# Designing a minibinder against a DUF327 protein

The starting design is a 70-residue minibinder that lays two helices against a DUF327 domain-containing protein from an unclassified Bacillota bacterium. The target sequence may be one domain of that protein.

Target: MSMKVGRRRAEPGTVTTGRGTAWRGQARSTAFQDELRVRQAELQAETERTIADVDAAAARLRAELSLEALREYKEAIRQAVSAALARMYAVQAETGFGRGGRRRLLFVVRTIDAKLEEMTRMLLARERDNLALVARLDEIRGLLLDLYQ

Starting binder: DLLKKAEKLFKLLSKIGDKYERVEEIIKKNPDLSKEEKKELKKIAKKLDKKEEKVFKALIKVFMKMEEEE

Computed backbone of the complex, before any changes:
């Protein structure tokens, strides 16, 4: 391969015109950029879908204030947390697995869990404090977004 | 709820992290420590960091297993 480095790929178009050579180089660069664009869009779409599922469950919980809606919300949160953790494991970037990152992630997950327990207690006690429930939902959403940074 | 199946690992991670932070605080707050004393404390912190990472990876695997089986 390296002995064919002058190779040239010189098959169609290389020797003919500068336009052919530039076009071929541009075509490879464009195909590579398209591949990167598709992968970035896939990751963004997955993140958006996960957050949308949480938002939908949160809206249902706000409207119904029921243990069934809370159970669905907890499941959406669990799936979002699991997806974020799996994504971090797959990447294994140095910044993602540094000690600071591990401590931050542990704190965020524990805090989400504690707030979910508080919401459960509020609904079981039939507390009428909708403002406190909304505050917990907003706090958990912010914590989830921290996991996806 | 969220942490029920992994509660032991989360508690262990918290304990290891707290010990690490305590060792780092001792080093920071005691500038008169000898070079040998600082070396020993840093060795302890390095061991705690390695242990924390191992337990952290185990925790992630538990979450991945829970998704697979449900």
């Amino acid at each position: 391969m390296s002995m064919k480095v002058g190779r040239r790929r010189a098959e169609p178009g290389t020797v003919t015109t500068g336009r052919g050579t530039a076009w071929r180089g541009q075509a490879r660069s464009t195909a590579f950029q398209d591949e990167l664009r598709v992968r970035q869009a896939e990751l963004q779409a997955e993140t958006e879908r996960t957050i949308a599922d949480v938002d939908a469950a949160a809206a249902r919980l706000r409207a119904e204030l029921s243990l069934e809606a809370l159970r669905e919300y907890k499941e959406a949160i669990r799936q979002a947390v699991s997806a974020a953790l799996a994504r971090m494991y797959a990447v294994q970037a140095e910044t993602g697995f540094g000690r600071g990152g591990r401590r931050r992630l542990l704190f965020v997950v524990r805090t989400i869990d504690a707030k979910l327990e508080e919401m459960t207690r509020m609904l079981l006690a039939r507390e009428r404090d909708n403002l406190a429930l909304v505050a917990r939902l907003d706090e958990i959403r912010g914590l989830l977004l921290d996991l996806y940074q | 709820d969220l942490l029920k199946k992994a509660e032991k690992l989360f508690k262990l991670l918290s304990k290891i992290g707290d010990k690490y932070e305590r060792v780092e605080e001792i080093i920071k707050k005691n500038p008169d420590l000898s070079k040998e004393e600082k070396k020993e404390l840093k060795k302890i912190a390095k061991k705690l960091d390695k242990k924390e990472e191992k337990v952290f990876k185990a925790l992630i695997k538990v979450f991945m297993k829970m998704e697979e089986e449900e």

On binder helix 1, F10 and L13 rest against target L106, and E21 pairs with target R99. On helix 2, D49 and E52 form salt bridges with target R102, while F56, I60 and F63 cover a largely hydrophobic stretch including target L85, Y89, F97 and L105.

All structures and effects on binding here come from a structure prediction model's assessment of the interface, not from measurement. Each variant mutates the parent, meaning the best binder so far, and is compared with it.

## E53N

Problem: What does E53N, an amide in place of an acid on helix 2, do to binding?

Solution: It is predicted to impair binding, and the parent stays. E53 lies against target R102, whereas the model cannot place the variant with confidence. A negative charge may help beside this arginine even without a salt bridge.

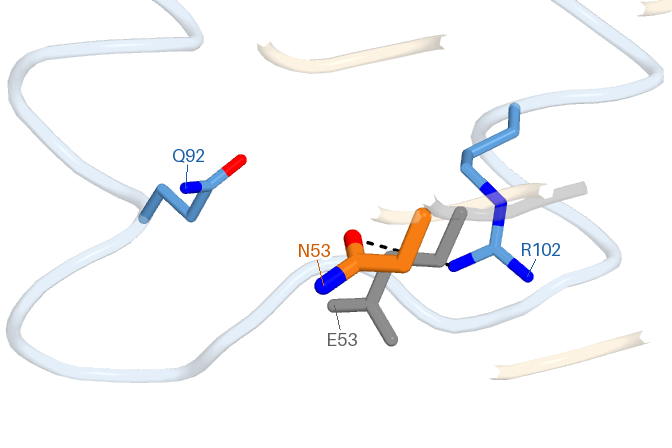
E53N near target Q92 and R102, with the old side chain gray, the new one orange and target residues blue. These views use one predicted model apiece and draw its polar contacts as dashes; the discussion ignores those that don't recur across predictions.

## I60L

Problem: Does I60L, which only moves a side-chain branch on helix 2, matter?

Solution: The variant is predicted to bind far better and becomes the parent. I60 touches target Y89 and F97; L60 keeps Y89 and trades F97 for L85, M88 and Q92. Binder F56 and K57 also reach target Q92, though binder E70 loses its salt bridge to target R78. Branching farther from the backbone probably fits this surface better, and leucine also favors helices.

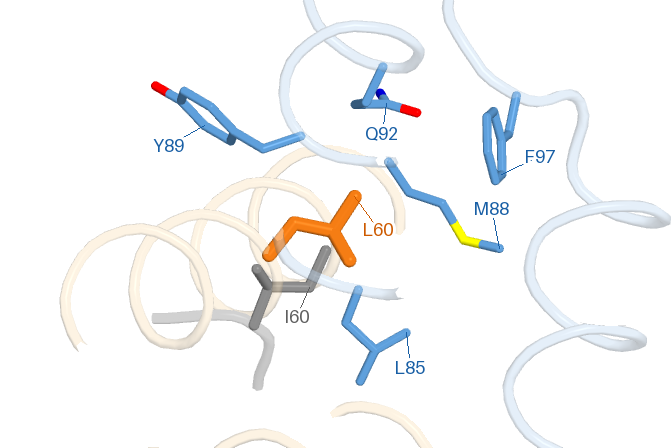
I60L with target L85, M88, Y89, Q92 and F97.

## G17D

Problem: How does G17D, which adds an acid to helix 1, fare?

Solution: Predicted binding is about the same, so the parent is kept. The backbone of G17 hydrogen-bonds to target R99, while D17 forms salt bridges with target R99 and R103. Exposed charge pairs compete with water, which may explain why they bring no net gain here.

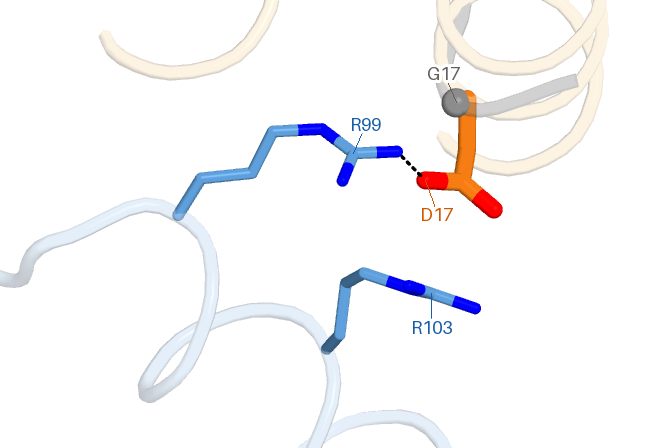
G17D beside target R99 and R103.

## F63Y

Problem: What follows when F63Y adds a hydroxyl to this ring on helix 2?

Solution: By the model, the variant is about as likely to bind, and F63 stays. Both rings sit against target S82, L85 and A86, so the hydroxyl seems to be tolerated without adding anything.

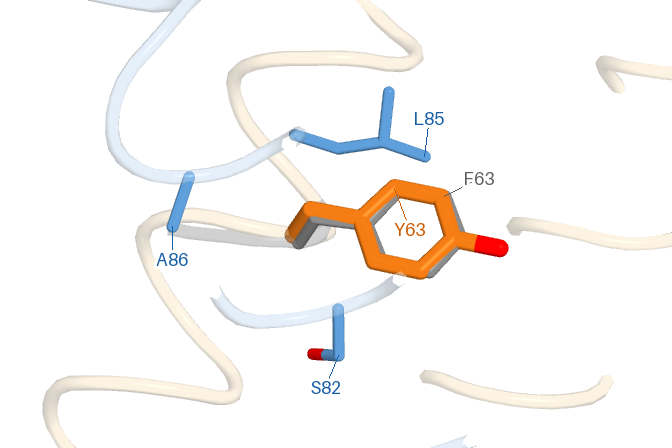
F63Y against target S82, L85 and A86.

## F56W

Problem: How does helix 2 respond to the larger ring of F56W?

Solution: The mutation is predicted to destabilize the complex severely and is dropped. F56 nestles among target Q92, F97, R102 and L105, but with W56 no reliable binding arrangement emerges. The site may be too closely fitted to accept an indole.

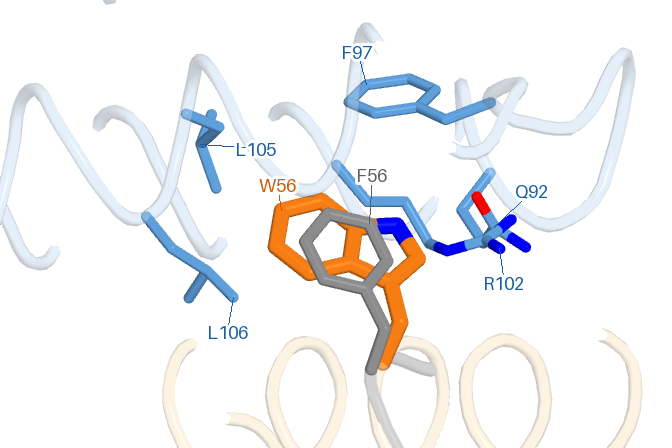
F56W, with the variant laid onto the parent's pose, among target Q92, F97, R102, L105 and L106.

## G17S

Problem: What is the effect of G17S, a small polar side chain on helix 1?

Solution: Predicted binding hardly changes, and the parent stands. S17 only grazes target R99 and L106, in place of glycine's backbone hydrogen bond to R99. Binder helix 2 gains contacts with target F97 and loses others with Q92, changes that may offset each other.

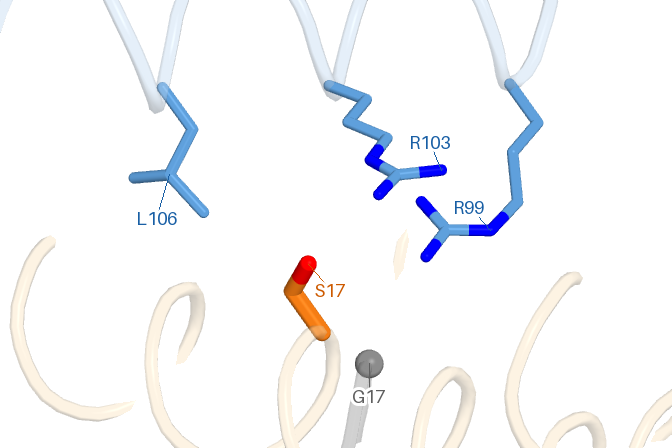
G17S near target R99, R103 and L106.

## L59W

Problem: What happens when L59W puts a bulky aromatic on helix 2?

Solution: This variant is far more likely to bind, by the model, and takes over as parent. L59 scarcely reaches target L106, while W59 spreads across target L85, L105, L106 and V109. It apparently fills vacant hydrophobic space, outweighing the lost polar links from binder G17 and E21 to target R99.

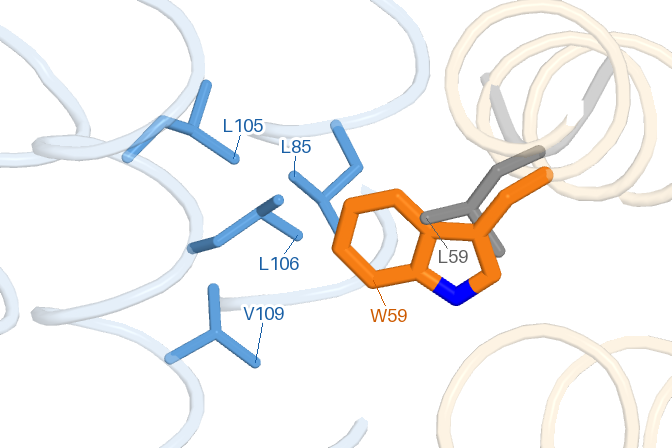
L59W with target L85, L105, L106 and V109.

## M64K

Problem: How does the positive charge of M64K on helix 2 affect the complex?

Solution: Predicted stability is essentially unchanged, and M64 is retained. Both side chains lean on target Y89. Lysine's hydrocarbon stem can probably stand in for methionine while its charged tip stays in water.

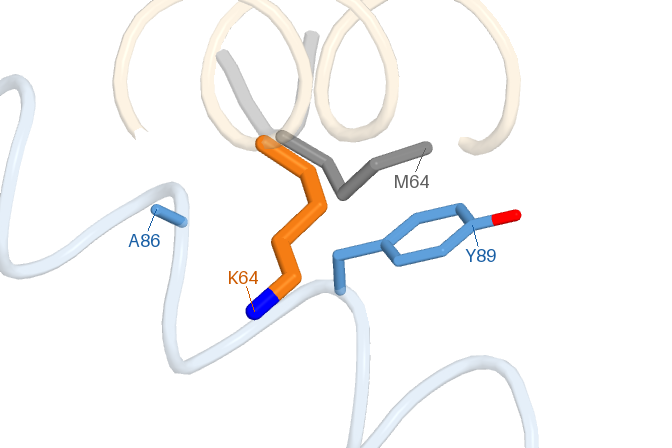
M64K near target A86 and Y89.

## D49F and L60R

Problem: What comes of pairing D49F with L60R, both on helix 2?

Solution: The variant is predicted to bind far worse and is discarded. In the parent, D49 forms salt bridges with target R99 and R102, and L60 sits against target L85, M88, Y89 and Q92. The variant has no dependable placement. Removing an acid from the arginines and pushing a charge into a hydrophobic patch could both hurt, but their effects cannot be separated.

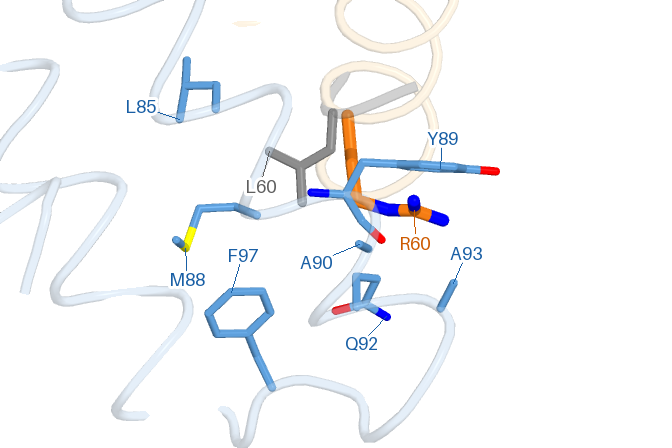
L60R, with the variant laid onto the parent's pose, near target L85, M88, Y89, Q92 and F97.

## E53F

Problem: How does E53F, an aromatic in place of an acid on helix 2, turn out?

Solution: It is predicted to impair binding greatly, so the parent remains. E53 now only brushes target Q92 and R102. F53 does pack against R102, but binder E52 loses its packing there, and binder L3 and L60 lose target R78 and Q92, respectively. As with E53N, the missing negative charge may be the cost.

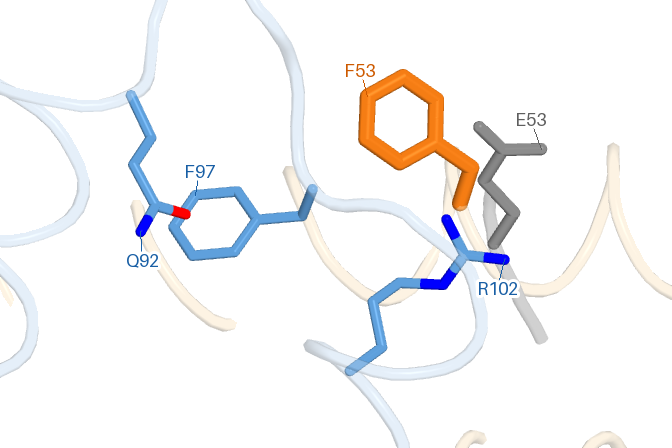
E53F with target Q92, F97 and R102.

## L13R and E67M

Problem: What do L13R on helix 1 and E67M on helix 2 do together?

Solution: By the model, the variant is much less likely to bind, and neither mutation is kept. R13 preserves leucine's contact with target L106 but brings a positive charge close to target R103. The binder shifts, and M67 meets target R78 and V81, whereas E67 touches A86. Repulsion is a plausible cause, though neither mutation is tested alone.

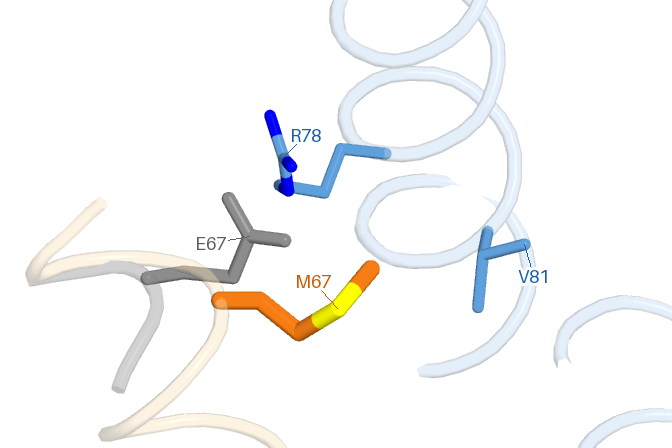
E67M, with the old binder laid onto the new pose, near target R78 and V81.

## F63L

Problem: What changes when F63L swaps a ring on helix 2 for a branched chain?

Solution: The mutation is predicted to destabilize the complex and is set aside. L63 keeps target S82 and L85 but misses A86, and several other contacts rearrange. Since tyrosine is tolerated here, a ring's breadth seems to be what counts.

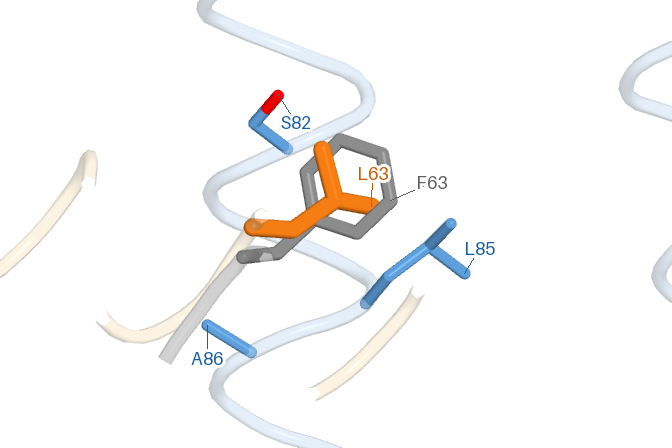
F63L beside target S82, L85 and A86.

## F10W

Problem: What does the larger aromatic of F10W do on helix 1?

Solution: Predicted binding is far worse, and F10 stays. Phenylalanine rests on target V109 and R110, while the tryptophan variant cannot be confidently positioned. Unlike position 59, this site may have no room to spare.

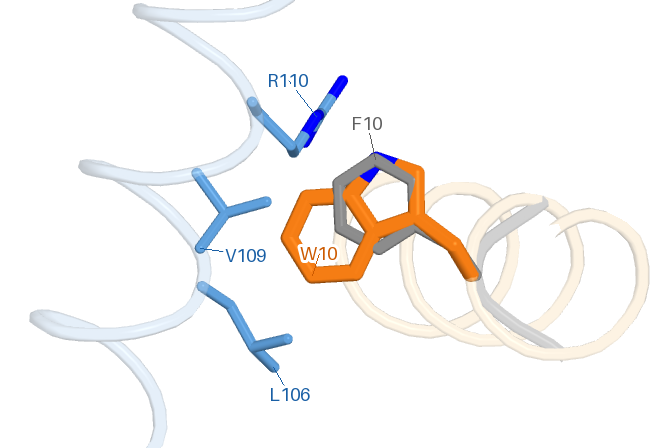
F10W, with the variant laid onto the parent's pose, near target L106, V109 and R110.

## L60S and M64I

Problem: How do L60S and M64I, a turn apart on helix 2, fare together?

Solution: The pair is predicted to impair binding sharply and is not adopted. S60 hydrogen-bonds to target Y89 and still touches L85, but gives up leucine's contacts with M88 and Q92. I64 only skims target Y89, where methionine packs. Lost hydrophobic coverage probably outweighs the hydrogen bond, though each mutation's share is unknown.

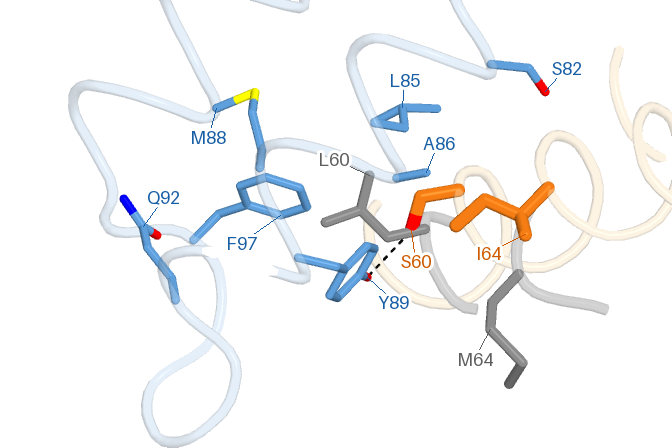
L60S and M64I with target S82, L85, A86, M88, Y89, Q92 and F97.

## G17D and E52D

Problem: What results from combining G17D on helix 1 with E52D on helix 2?

Solution: The variant is predicted to bind better and becomes the parent. G17 hardly contacts target R103, whereas D17 forms salt bridges with target R103 and R110 and rests on L106. The shorter D52 keeps its bridge to target R102 but loses R103 and L106. Binder Y20 gains a hydrogen bond to target R99, while binder W59 loses target L105 and L106.

The acids may now share the arginines more effectively. G17D alone makes little difference in an earlier parent lacking W59, and E52D is never tested alone, so neither can take sole credit.

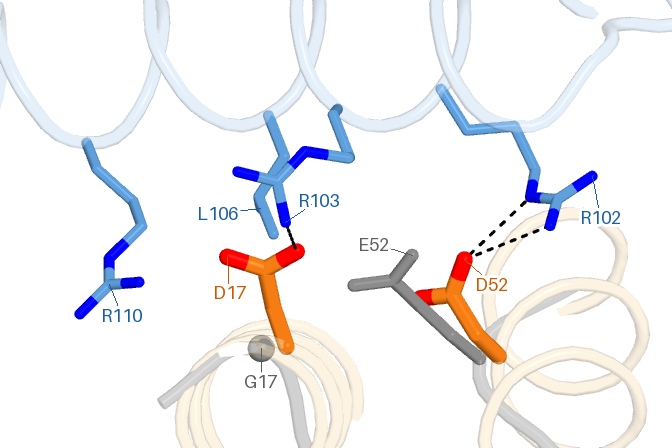
G17D and E52D among target R102, R103, L106 and R110.

## F56M

Problem: What does F56M, a flexible chain in place of a ring on helix 2, do?

Solution: The model predicts a much less stable complex, so F56 is kept. M56 holds target R102 and L105 but exchanges F97 for L85 and Y89 as the binder shifts. Together with F56W, this suggests that the site needs phenylalanine's particular size and shape.

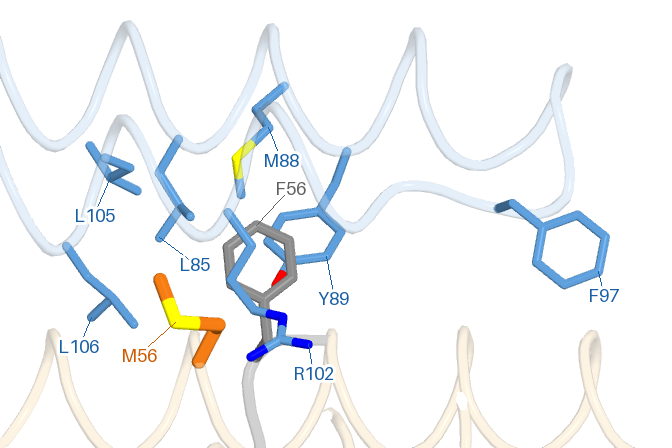
F56M with target L85, M88, Y89, F97, R102, L105 and L106.

## The best design and what the target favors

The best design carries I60L, L59W, G17D and E52D. It is predicted to bind far better than the start, with a confidently modelled interface.

Final binder: DLLKKAEKLFKLLSKIDDKYERVEEIIKKNPDLSKEEKKELKKIAKKLDKKDEKVFKAWLKVFMKMEEEE

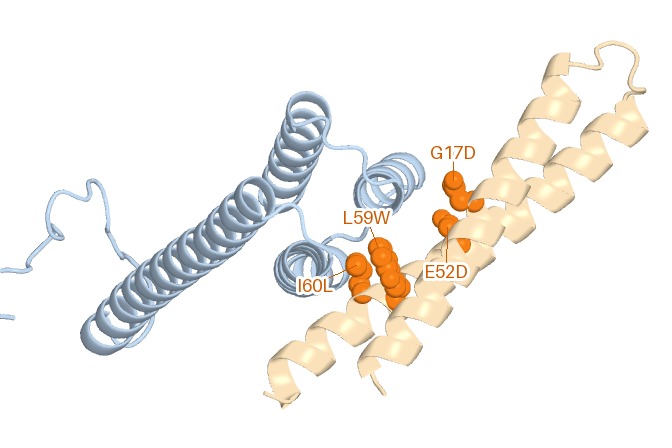
The final complex, with the target pale blue, the binder pale orange and side chains that differ from the start as orange spheres.

The predictions favor a closely fitted hydrophobic core on binder helix 2: phenylalanine at 56 against target F97 and L105, tryptophan at 59 against L85 and V109, leucine at 60 against L85, M88 and Y89, and phenylalanine or tyrosine at 63 over S82 and A86. On helix 1, they prefer phenylalanine to tryptophan at 10. Binder position 64 accepts methionine or lysine.

Beside this core, target R99, R102, R103 and R110 appear to want acidic partners, supplied by binder D17, D18, E21, D49, D52 and E53, although an added salt bridge is no guarantee of a gain.

The predictions argue against extra bulk at binder positions 10 and 56, losing the ring at 56 or 63, and removing the charge at 53. Less certainly, because the evidence comes from paired mutations, they also disfavor a positive charge at 13, losing the acid at 49, and a polar or charged side chain at 60.